Q: The target is a GTP-binding protein, or possibly one domain of it: MKKCTILVTGSRSINSDADMLKIHDLLDSCSDQIISQGKLLDALIHGDAVGVDRICAEWCTPRSVIPKSFPIPQDYYDKYGKGAGVRRNQDMLEHLLELRAKGQDVYGLAFWDGSSNGTRDMITRMKASGLAVQVHLLGKPKSKRLI

The starting binder is a nanobody, numbered sequentially along its chain: QVQLQESGGGLVQAGGSLRLSCAASERNYRIKFMGWFRQGPGKEREFAAAIYAYGRLTYYADSVKGRFTISRDNDKNTVYLQMNSLKPDDTAVYYCAARRGLGRDGLRNPNKYNYWGQGTQVTVSS

This is the structural model for those sequences.
Amino acid sequence: MKKCTILVTGSRSINSDADMLKIHDLLDSCSDQIISQGKLLDALIHGDAVGVDRICAEWCTPRSVIPKSFPIPQDYYDKYGKGAGVRRNQDMLEHLLELRAKGQDVYGLAFWDGSSNGTRDMITRMKASGLAVQVHLLGKPKSKRLI
Amino acid sequence: QVQLQESGGGLVQAGGSLRLSCAASERNYRIKFMGWFRQGPGKEREFAAAIYAYGRLTYYADSVKGRFTISRDNDKNTVYLQMNSLKPDDTAVYYCAARRGLGRDGLRNPNKYNYWGQGTQVTVSS
Repeated sequence: MKKCTILVTGSRSINSDADMLKIHDLLDSCSDQIISQGKLLDALIHGDAVGVDRICAEWCTPRSVIPKSFPIPQDYYDKYGKGAGVRRNQDMLEHLLELRAKGQDVYGLAFWDGSSNGTRDMITRMKASGLAVQVHLLGKPKSKRLI
Repeated sequence: QVQLQESGGGLVQAGGSLRLSCAASERNYRIKFMGWFRQGPGKEREFAAAIYAYGRLTYYADSVKGRFTISRDNDKNTVYLQMNSLKPDDTAVYYCAARRGLGRDGLRNPNKYNYWGQGTQVTVSS
């Protein structure tokens, strides 16, 4: 059975109950598509930050999906300073690409408020690596300019 | 097909406590909410509590809030209703129910639940 792994990234501001249900619905849809193709969703990679990361990890808890957590290592703050989070994000991507090289199907999901720079950077990196990435805009204020 | 089996009902004095259990026959990722409804003598079936299967979201009817606690054990495919400070008005048949839809709008509506247990009698004497 072909194994699949999803990498999730997203804005820390996306943390409401309504956001959680929307994200879980999208993860359910992805999982259903993978299962319908005769594949196994094996793992979900996340950065363990407040918001999207923990919402997605929580989705894994009642399932056979492994939540692979990549919190920022403490020595990254000493080595990279303000770049510690960016280095951790690169580690997540490199792990996902290693799984692809071993024969897994791999996917990116981004849940973005439209403004957070960390999520924008991770979307750009995933696309530059040739990954299939779905981007979902959440928490954006609606602005109407009527004629 | 998911089958639901309730247990833990019985006779209890007012002020007492009971814990109801609802075991599901299989793990089913399409079940999004599990909950409890109750039907008192001569009354329509009414919502008591619900829990989201994959998170911390719990919902309660106003009449039981603060006295009842819904919880789950996903390893055992079981949902629990801890009922404290019981009153004679809590006397009812308690039904476990499971729902596939994610919409919160139908959470309190028994017609939106896909699977039902047979019910367990809870009787609270004065």

A: Every structure and binding effect described here comes from computer prediction, not laboratory measurement.

Q: Do phenylalanine in place of Leu57 in CDR2 and lysine in place of Arg104 in CDR3 make the binder less effective?

A: Yes, it is predicted to be less effective. Neither this mutant nor the starting binder settles into a reliable position on the target, so contacts cannot say why.

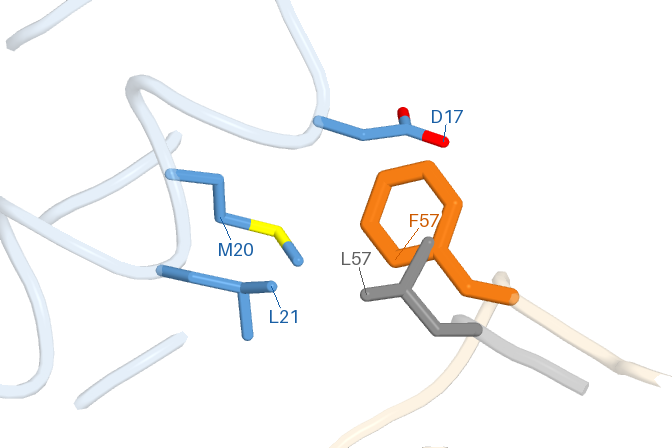
Phenylalanine in place of Leu57 near target Asp17, Met20 and Leu21, with the old side chain gray, the new one orange and target residues blue. These views use one predicted model apiece and draw its polar contacts as dashes; the discussion ignores those that don't recur across predictions.

Q: Would alanine in place of Tyr29 in CDR1, with serine in place of Arg56 in CDR2, help or hurt?

A: Hurt, according to the prediction. An aromatic ring and a positive charge are removed, but the placement remains too uncertain to explain the loss.

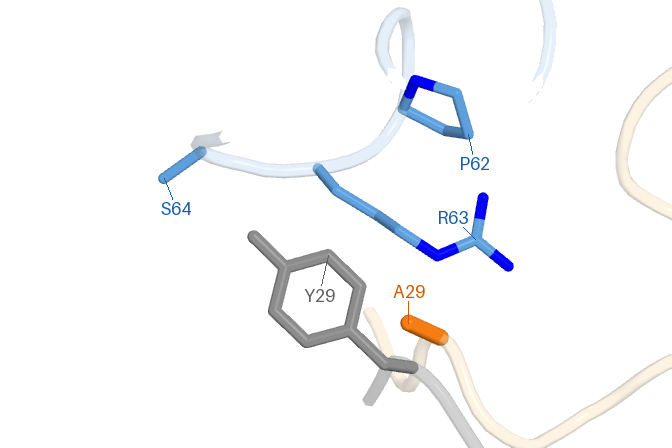
Alanine in place of Tyr29, with target Pro62, Arg63 and Ser64.

Q: Tell me whether asparagine in place of Tyr29 and tryptophan in place of Tyr52 in CDR2 improve affinity.

A: No, predicted affinity drops. One side chain shrinks and the other grows, with no dependable interface on which to judge either.

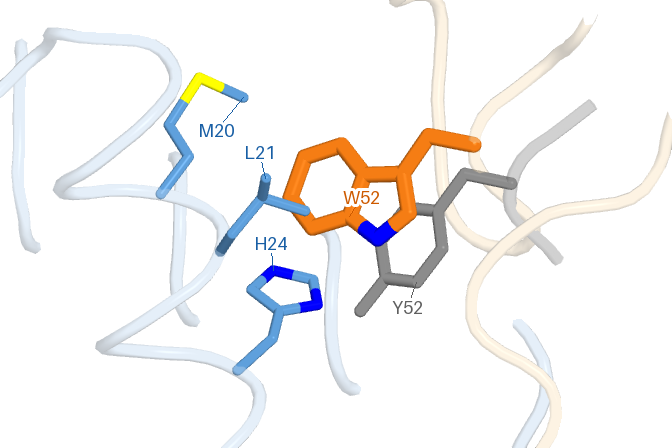
Tryptophan in place of Tyr52, with target Met20, Leu21 and His24.

Q: Are glutamine in place of Tyr29 and histidine in place of Lys32, both in CDR1, bad news for binding?

A: Yes, bad news for modelled binding, again without trustworthy contacts to explain it. The starting binder remains the parent, the design on which mutations are made.

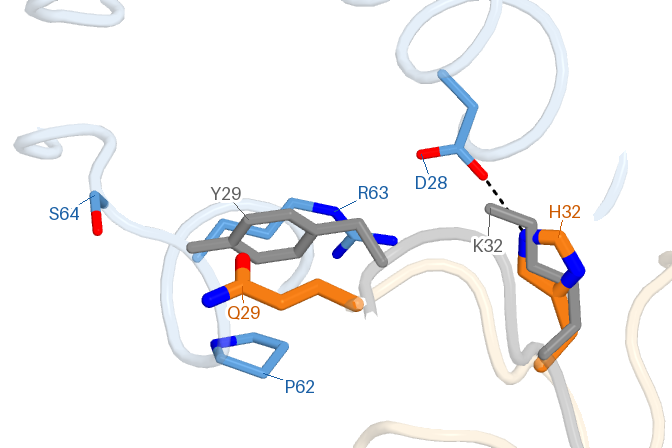
Glutamine in place of Tyr29 and histidine in place of Lys32, with target Asp28, Pro62 and Arg63.

Q: Do proline in place of Leu57 and isoleucine in place of Leu102 in CDR3 weaken binding?

A: No, predicted binding is far stronger, and a well-defined complex appears. Pro57 rests against the target's Asp17 and Leu21, while Ile102 meets Leu21, His24 and Asp25 along the same helix. Proline restricts the backbone and isoleucine branches close to it, so they may steady their loops around the hydrophobic Leu21, though their contributions cannot be separated. This mutant becomes the parent.

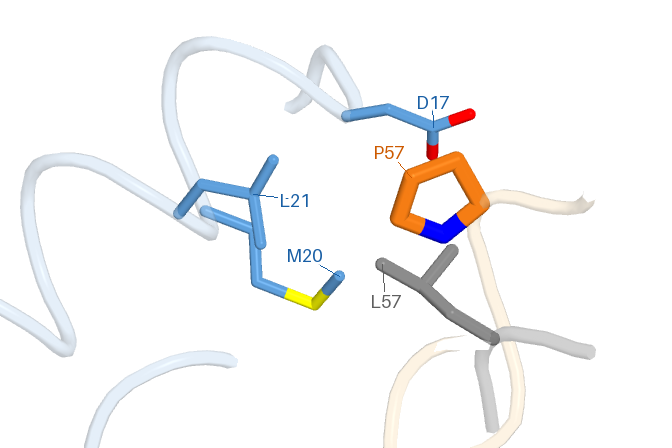
Proline in place of Leu57, with target Asp17, Met20 and Leu21.

Q: Would phenylalanine in place of both Tyr29 and CDR2's Tyr54 help or hurt?

A: Neither, really, in the prediction. Phe29 keeps tyrosine's contacts with the target's Pro62 and Arg63. Phe54 still touches target His24, Glu58 and Pro62 but loses Trp59, including a hydrogen bond to its backbone, while the binder's Phe33 leans more firmly on Leu21. Both hydroxyls appear dispensable. The parent stays.

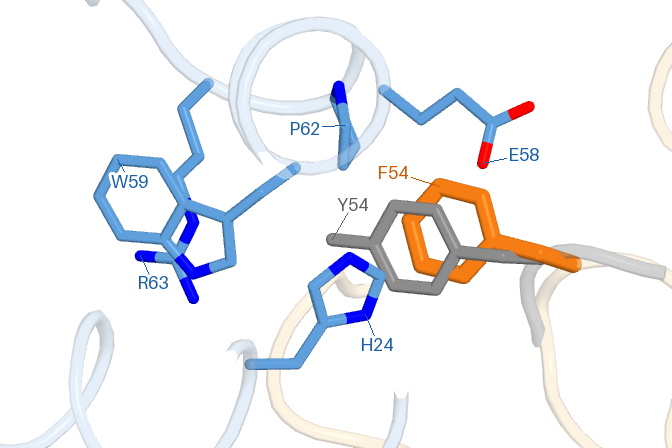
Phenylalanine in place of Tyr54, with target His24, Glu58, Trp59 and Pro62.

Q: Does affinity improve with aspartate in place of Tyr29 and isoleucine in place of Tyr52?

A: No, computed affinity falls sharply, and the binder loses its defined position. In the parent, Tyr52 lies against the target's Met20 and Leu21 and hydrogen-bonds to His24, a bond isoleucine cannot make. Aspartate also removes the ring that covers target Pro62 and Arg63. Either loss could be responsible.

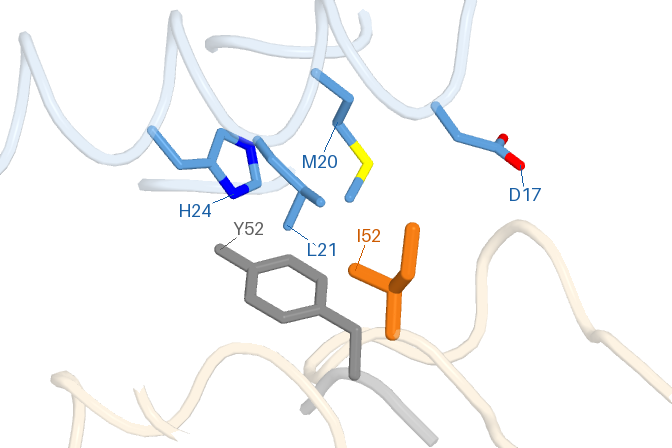
Isoleucine in place of Tyr52, with target Met20, Leu21 and His24.

Q: Is it bad news to have phenylalanine in place of Tyr29 and histidine in place of Tyr52?

A: Yes, very bad news for predicted binding, with no reliable placement left. Since Phe29 is tolerated alongside Phe54, suspicion falls on His52. Shorter and more polar than tyrosine, it probably cannot both cover the target's Met20 and Leu21 and reach His24.

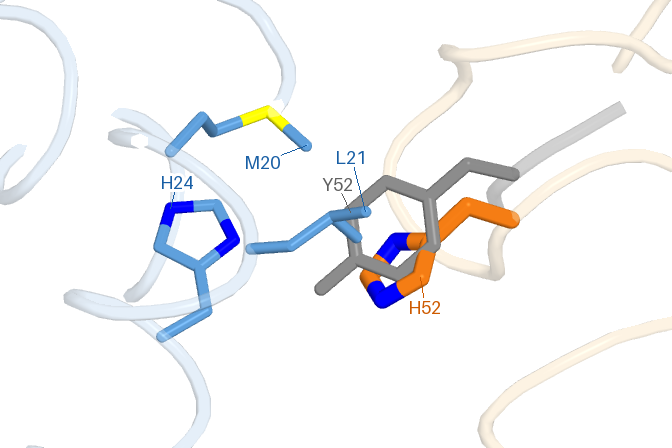
Histidine in place of Tyr52, with target Met20, Leu21 and His24.

Q: Do isoleucine in place of Tyr29 and methionine in place of Phe33 in CDR1 make the binder less effective?

A: Yes, much less effective in the model. Ile29 still meets the target's Pro62 and Arg63, but Met33 loses phenylalanine's light touch on Leu21. The binder's Arg27 leaves Pro62, and its Tyr54 leaves His24 and Glu58. A new hydrogen bond from binder Arg56 to the target's Asn15 backbone does not compensate. The two rings may help position their neighbours.

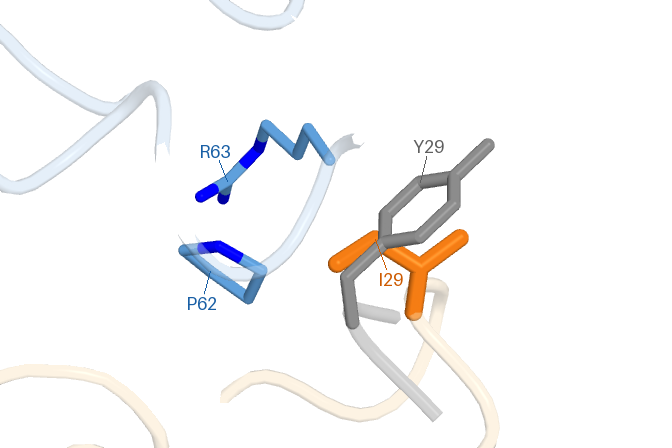
Isoleucine in place of Tyr29, with target Pro62 and Arg63.

Q: Would tryptophan in place of Tyr29 and glutamine in place of neighbouring Arg30 help or hurt?

A: Neither; predicted binding is about the same. Trp29 keeps the target's Arg63 but not Pro62, and Gln30 gives up a marginal contact with Asp32. A flat ring against arginine may be enough at this edge. The parent is unchanged.

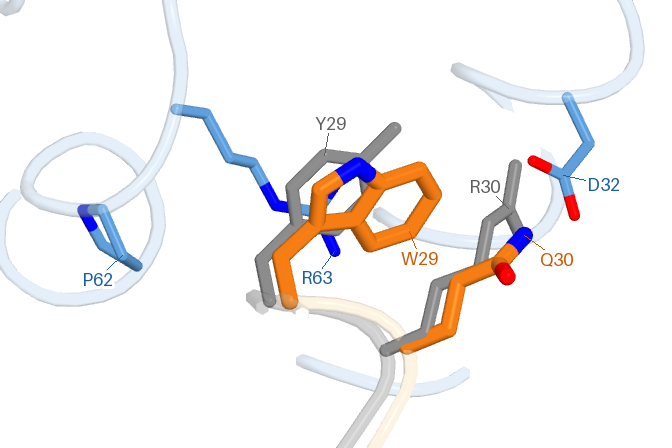
Tryptophan in place of Tyr29 and glutamine in place of Arg30, with target Asp32, Pro62 and Arg63.

Q: Tell me whether leucine in place of Tyr54 and arginine in place of Pro57 improve affinity.

A: No, predicted affinity drops steeply and the complex becomes uncertain. Leucine removes the ring touching target His24, Glu58, Trp59 and Pro62, while arginine puts a long, charged chain where compact proline meets Asp17 and Leu21. The blame cannot be assigned to one alone.

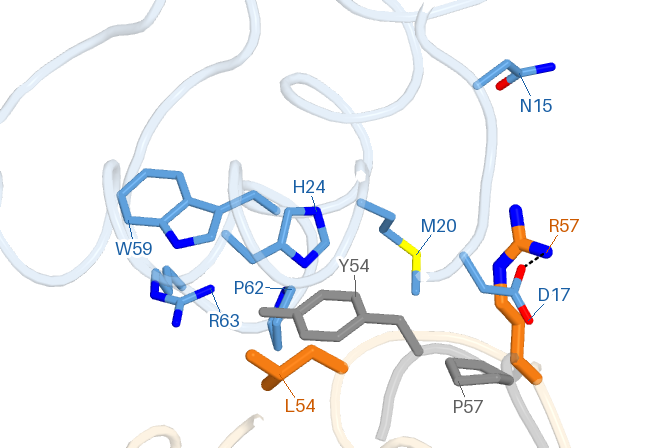
Leucine in place of Tyr54 and arginine in place of Pro57, with target Asp17, Met20, His24 and Trp59.

Q: Are valine in place of Tyr29 and glutamine in place of Arg56 bad news?

A: Yes, modelled binding is far weaker. Val29 loses the target's Pro62 and Arg63. Arg56 forms a salt bridge with target Asp17 and lies against Met20, whereas neutral Gln56 only grazes Met20. The binder shifts, its Tyr54 trading His24 for Arg63, which suggests that anchors on both sides have loosened.

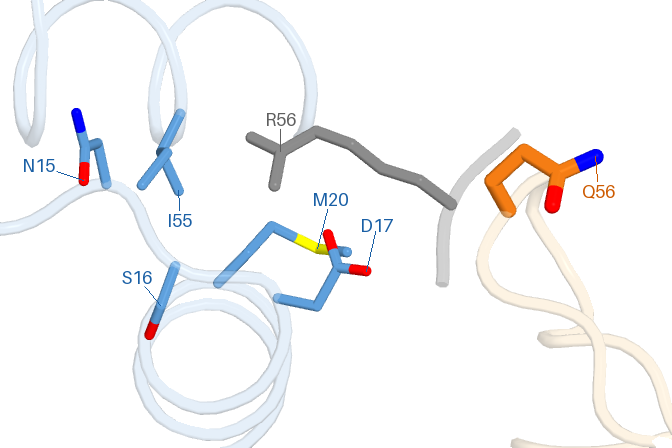
Glutamine in place of Arg56, with target Asn15, Asp17 and Met20.

Q: Do leucine in place of Pro57 and lysine in place of Asp105 in CDR3 weaken the binder?

A: Yes, it is predicted to bind less well. The restored Leu57 adds target Met20 to Asp17 and Leu21, and position 105 makes no lasting contact either way. The binder's Tyr29 gains a hydrogen bond to the Pro62 backbone, but its Arg27 loses Pro62 and its Tyr54 loses His24. Proline's rigidity may matter more than extra contact, although the charge reversal could also contribute. The complex persists without Pro57, hinting that Ile102 helps establish it.

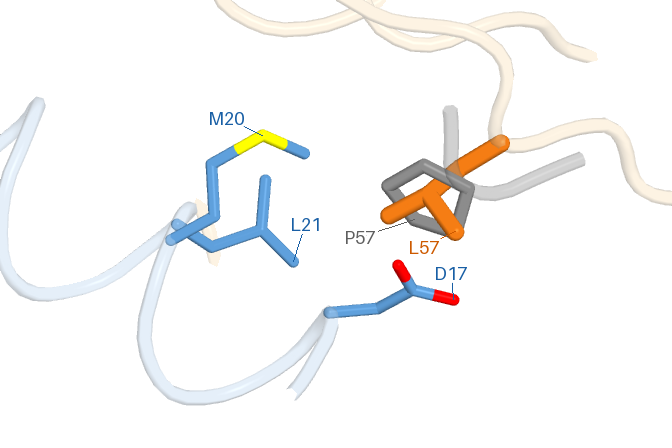
Leucine in place of Pro57, with target Asp17, Met20 and Leu21.

Q: Would proline in place of Tyr29 and threonine in place of Arg56 help or hurt?

A: Hurt badly, the prediction says, leaving no settled position. Threonine is short and uncharged, so it cannot replace the salt bridge to the target's Asp17. Proline removes the ring beside target Pro62 and Arg63 and may also distort CDR1.

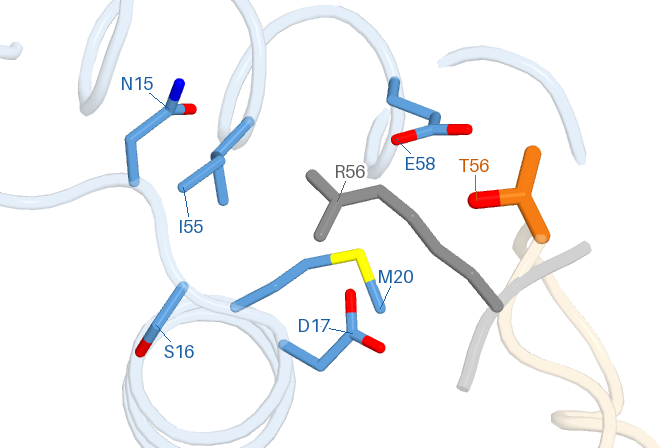
Threonine in place of Arg56, with target Asp17, Met20 and Glu58.

Q: Does affinity improve with asparagine in place of Arg27 in CDR1 and glutamate in place of Arg104?

A: Yes, predicted affinity improves, and both mutations pass into the new parent. Asn27 gives up arginine's contact with the target's Pro62, while Glu104 touches Leu21 just as arginine does. These contacts do not explain the gain, though neither arginine has a salt bridge to the target to lose.

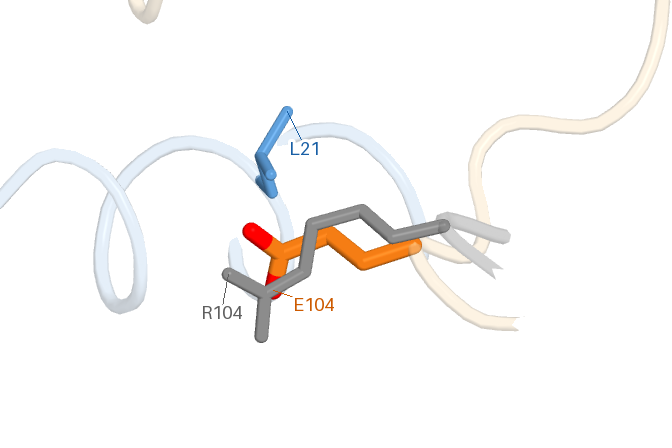
Glutamate in place of Arg104, with target Leu21.

Q: Are tryptophan in place of Phe33 and isoleucine in place of Tyr54 bad news?

A: No, good news for computed binding, and this mutant becomes the parent. Trp33 sits firmly against the target's Leu21, which phenylalanine only brushes. Ile54 keeps target His24 and Glu58 and gains Met20, giving up Pro62 and hydrogen bonds to Trp59 and Arg63. The binder's Arg56 leaves Met20, and its Pro57 leaves Leu21. Better hydrophobic packing from the pair plausibly outweighs those losses. It also suggests that the earlier Leu54 and Arg57 mutant suffers from more than a missing ring.

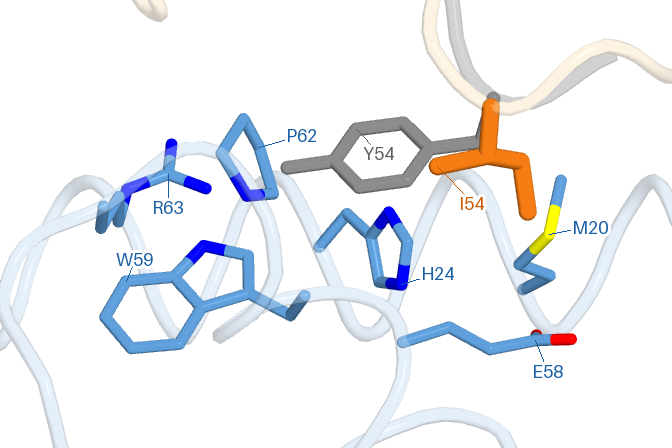
Isoleucine in place of Tyr54, with target Met20, His24, Glu58 and Trp59.

Q: Do arginine in place of Lys32 and isoleucine in place of Arg56 make the binder less effective?

A: Yes, far less effective in the prediction, with no dependable placement. Arg56 in this parent forms salt bridges with the target's Asp17 and Glu58, which isoleucine cannot do. Lys32 pairs with target Asp28 but lies near the positive Arg63, where a bulkier arginine might fit poorly. Either mutation could matter.

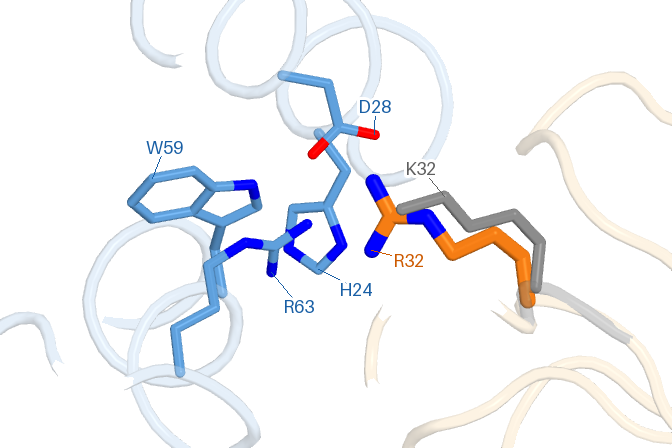
Arginine in place of Lys32, overlaid on the parent's pose, with target His24, Asp28, Trp59 and Arg63.

Q: Would serine in place of Gly103 and tryptophan in place of Tyr113, both in CDR3, help or hurt?

A: Neither, really, as modelled. Both positions lack steady contact with the target before and after, which probably explains the tolerance. The parent stays.

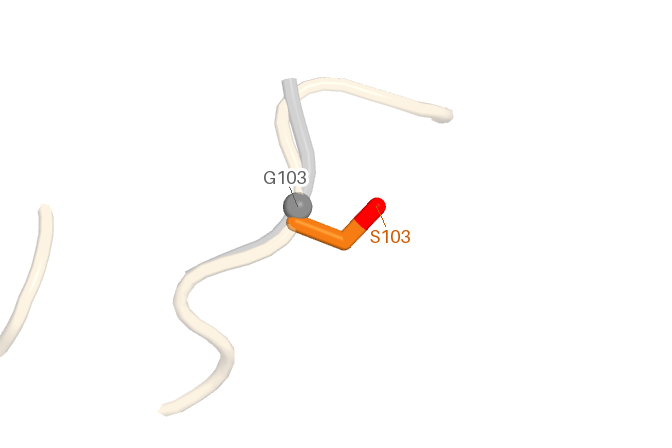
Serine in place of Gly103, with no target residue close enough to draw.

Q: Which design comes out best overall?

A: The current parent, predicted to bind far better than the start and with a confidently modelled interface. It carries Asn27, Trp33, Ile54, Pro57, Ile102 and Glu104: QVQLQESGGGLVQAGGSLRLSCAASENNYRIKWMGWFRQGPGKEREFAAAIYAIGRPTYYADSVKGRFTISRDNDKNTVYLQMNSLKPDDTAVYYCAARRGIGEDGLRNPNKYNYWGQGTQVTVSS

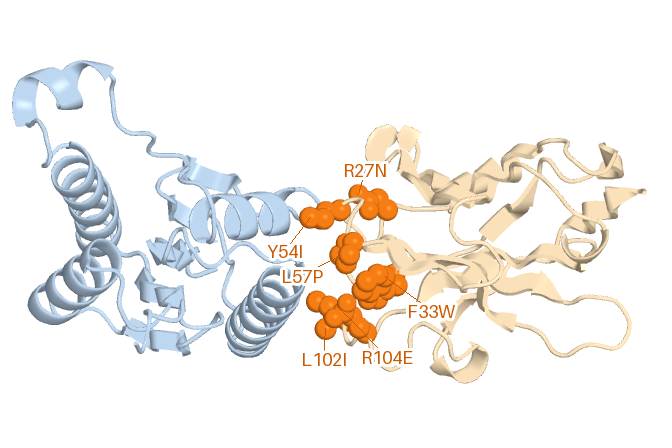
The whole final complex, with the target pale blue, the binder pale orange and side chains that differ from the start as orange spheres.

Q: What does this target want from a binder?

A: The predictions favor hydrophobic cover over the target's Met20, Leu21 and His24. On the binder, that means a large ring at 33, isoleucine at 54 and 102, compact proline at 57, and tyrosine at 52, which also hydrogen-bonds to His24.

Around that core, they favor positive charges facing the target's acidic residues: Arg56 with Asp17 and Glu58, and Lys32 with Asp28. Binder Arg30 pairs with Asp32 too, though it seems replaceable in an earlier parent. Position 29 suits an aromatic ring against target Pro62 and Arg63, while 27 and 104 do not need their arginines.

The predictions argue against replacing the binder's Tyr52, removing the charge at 56, or putting a nonaromatic side chain at 29 or 33. Because the mutations come in pairs, each of these single-position preferences remains an inference.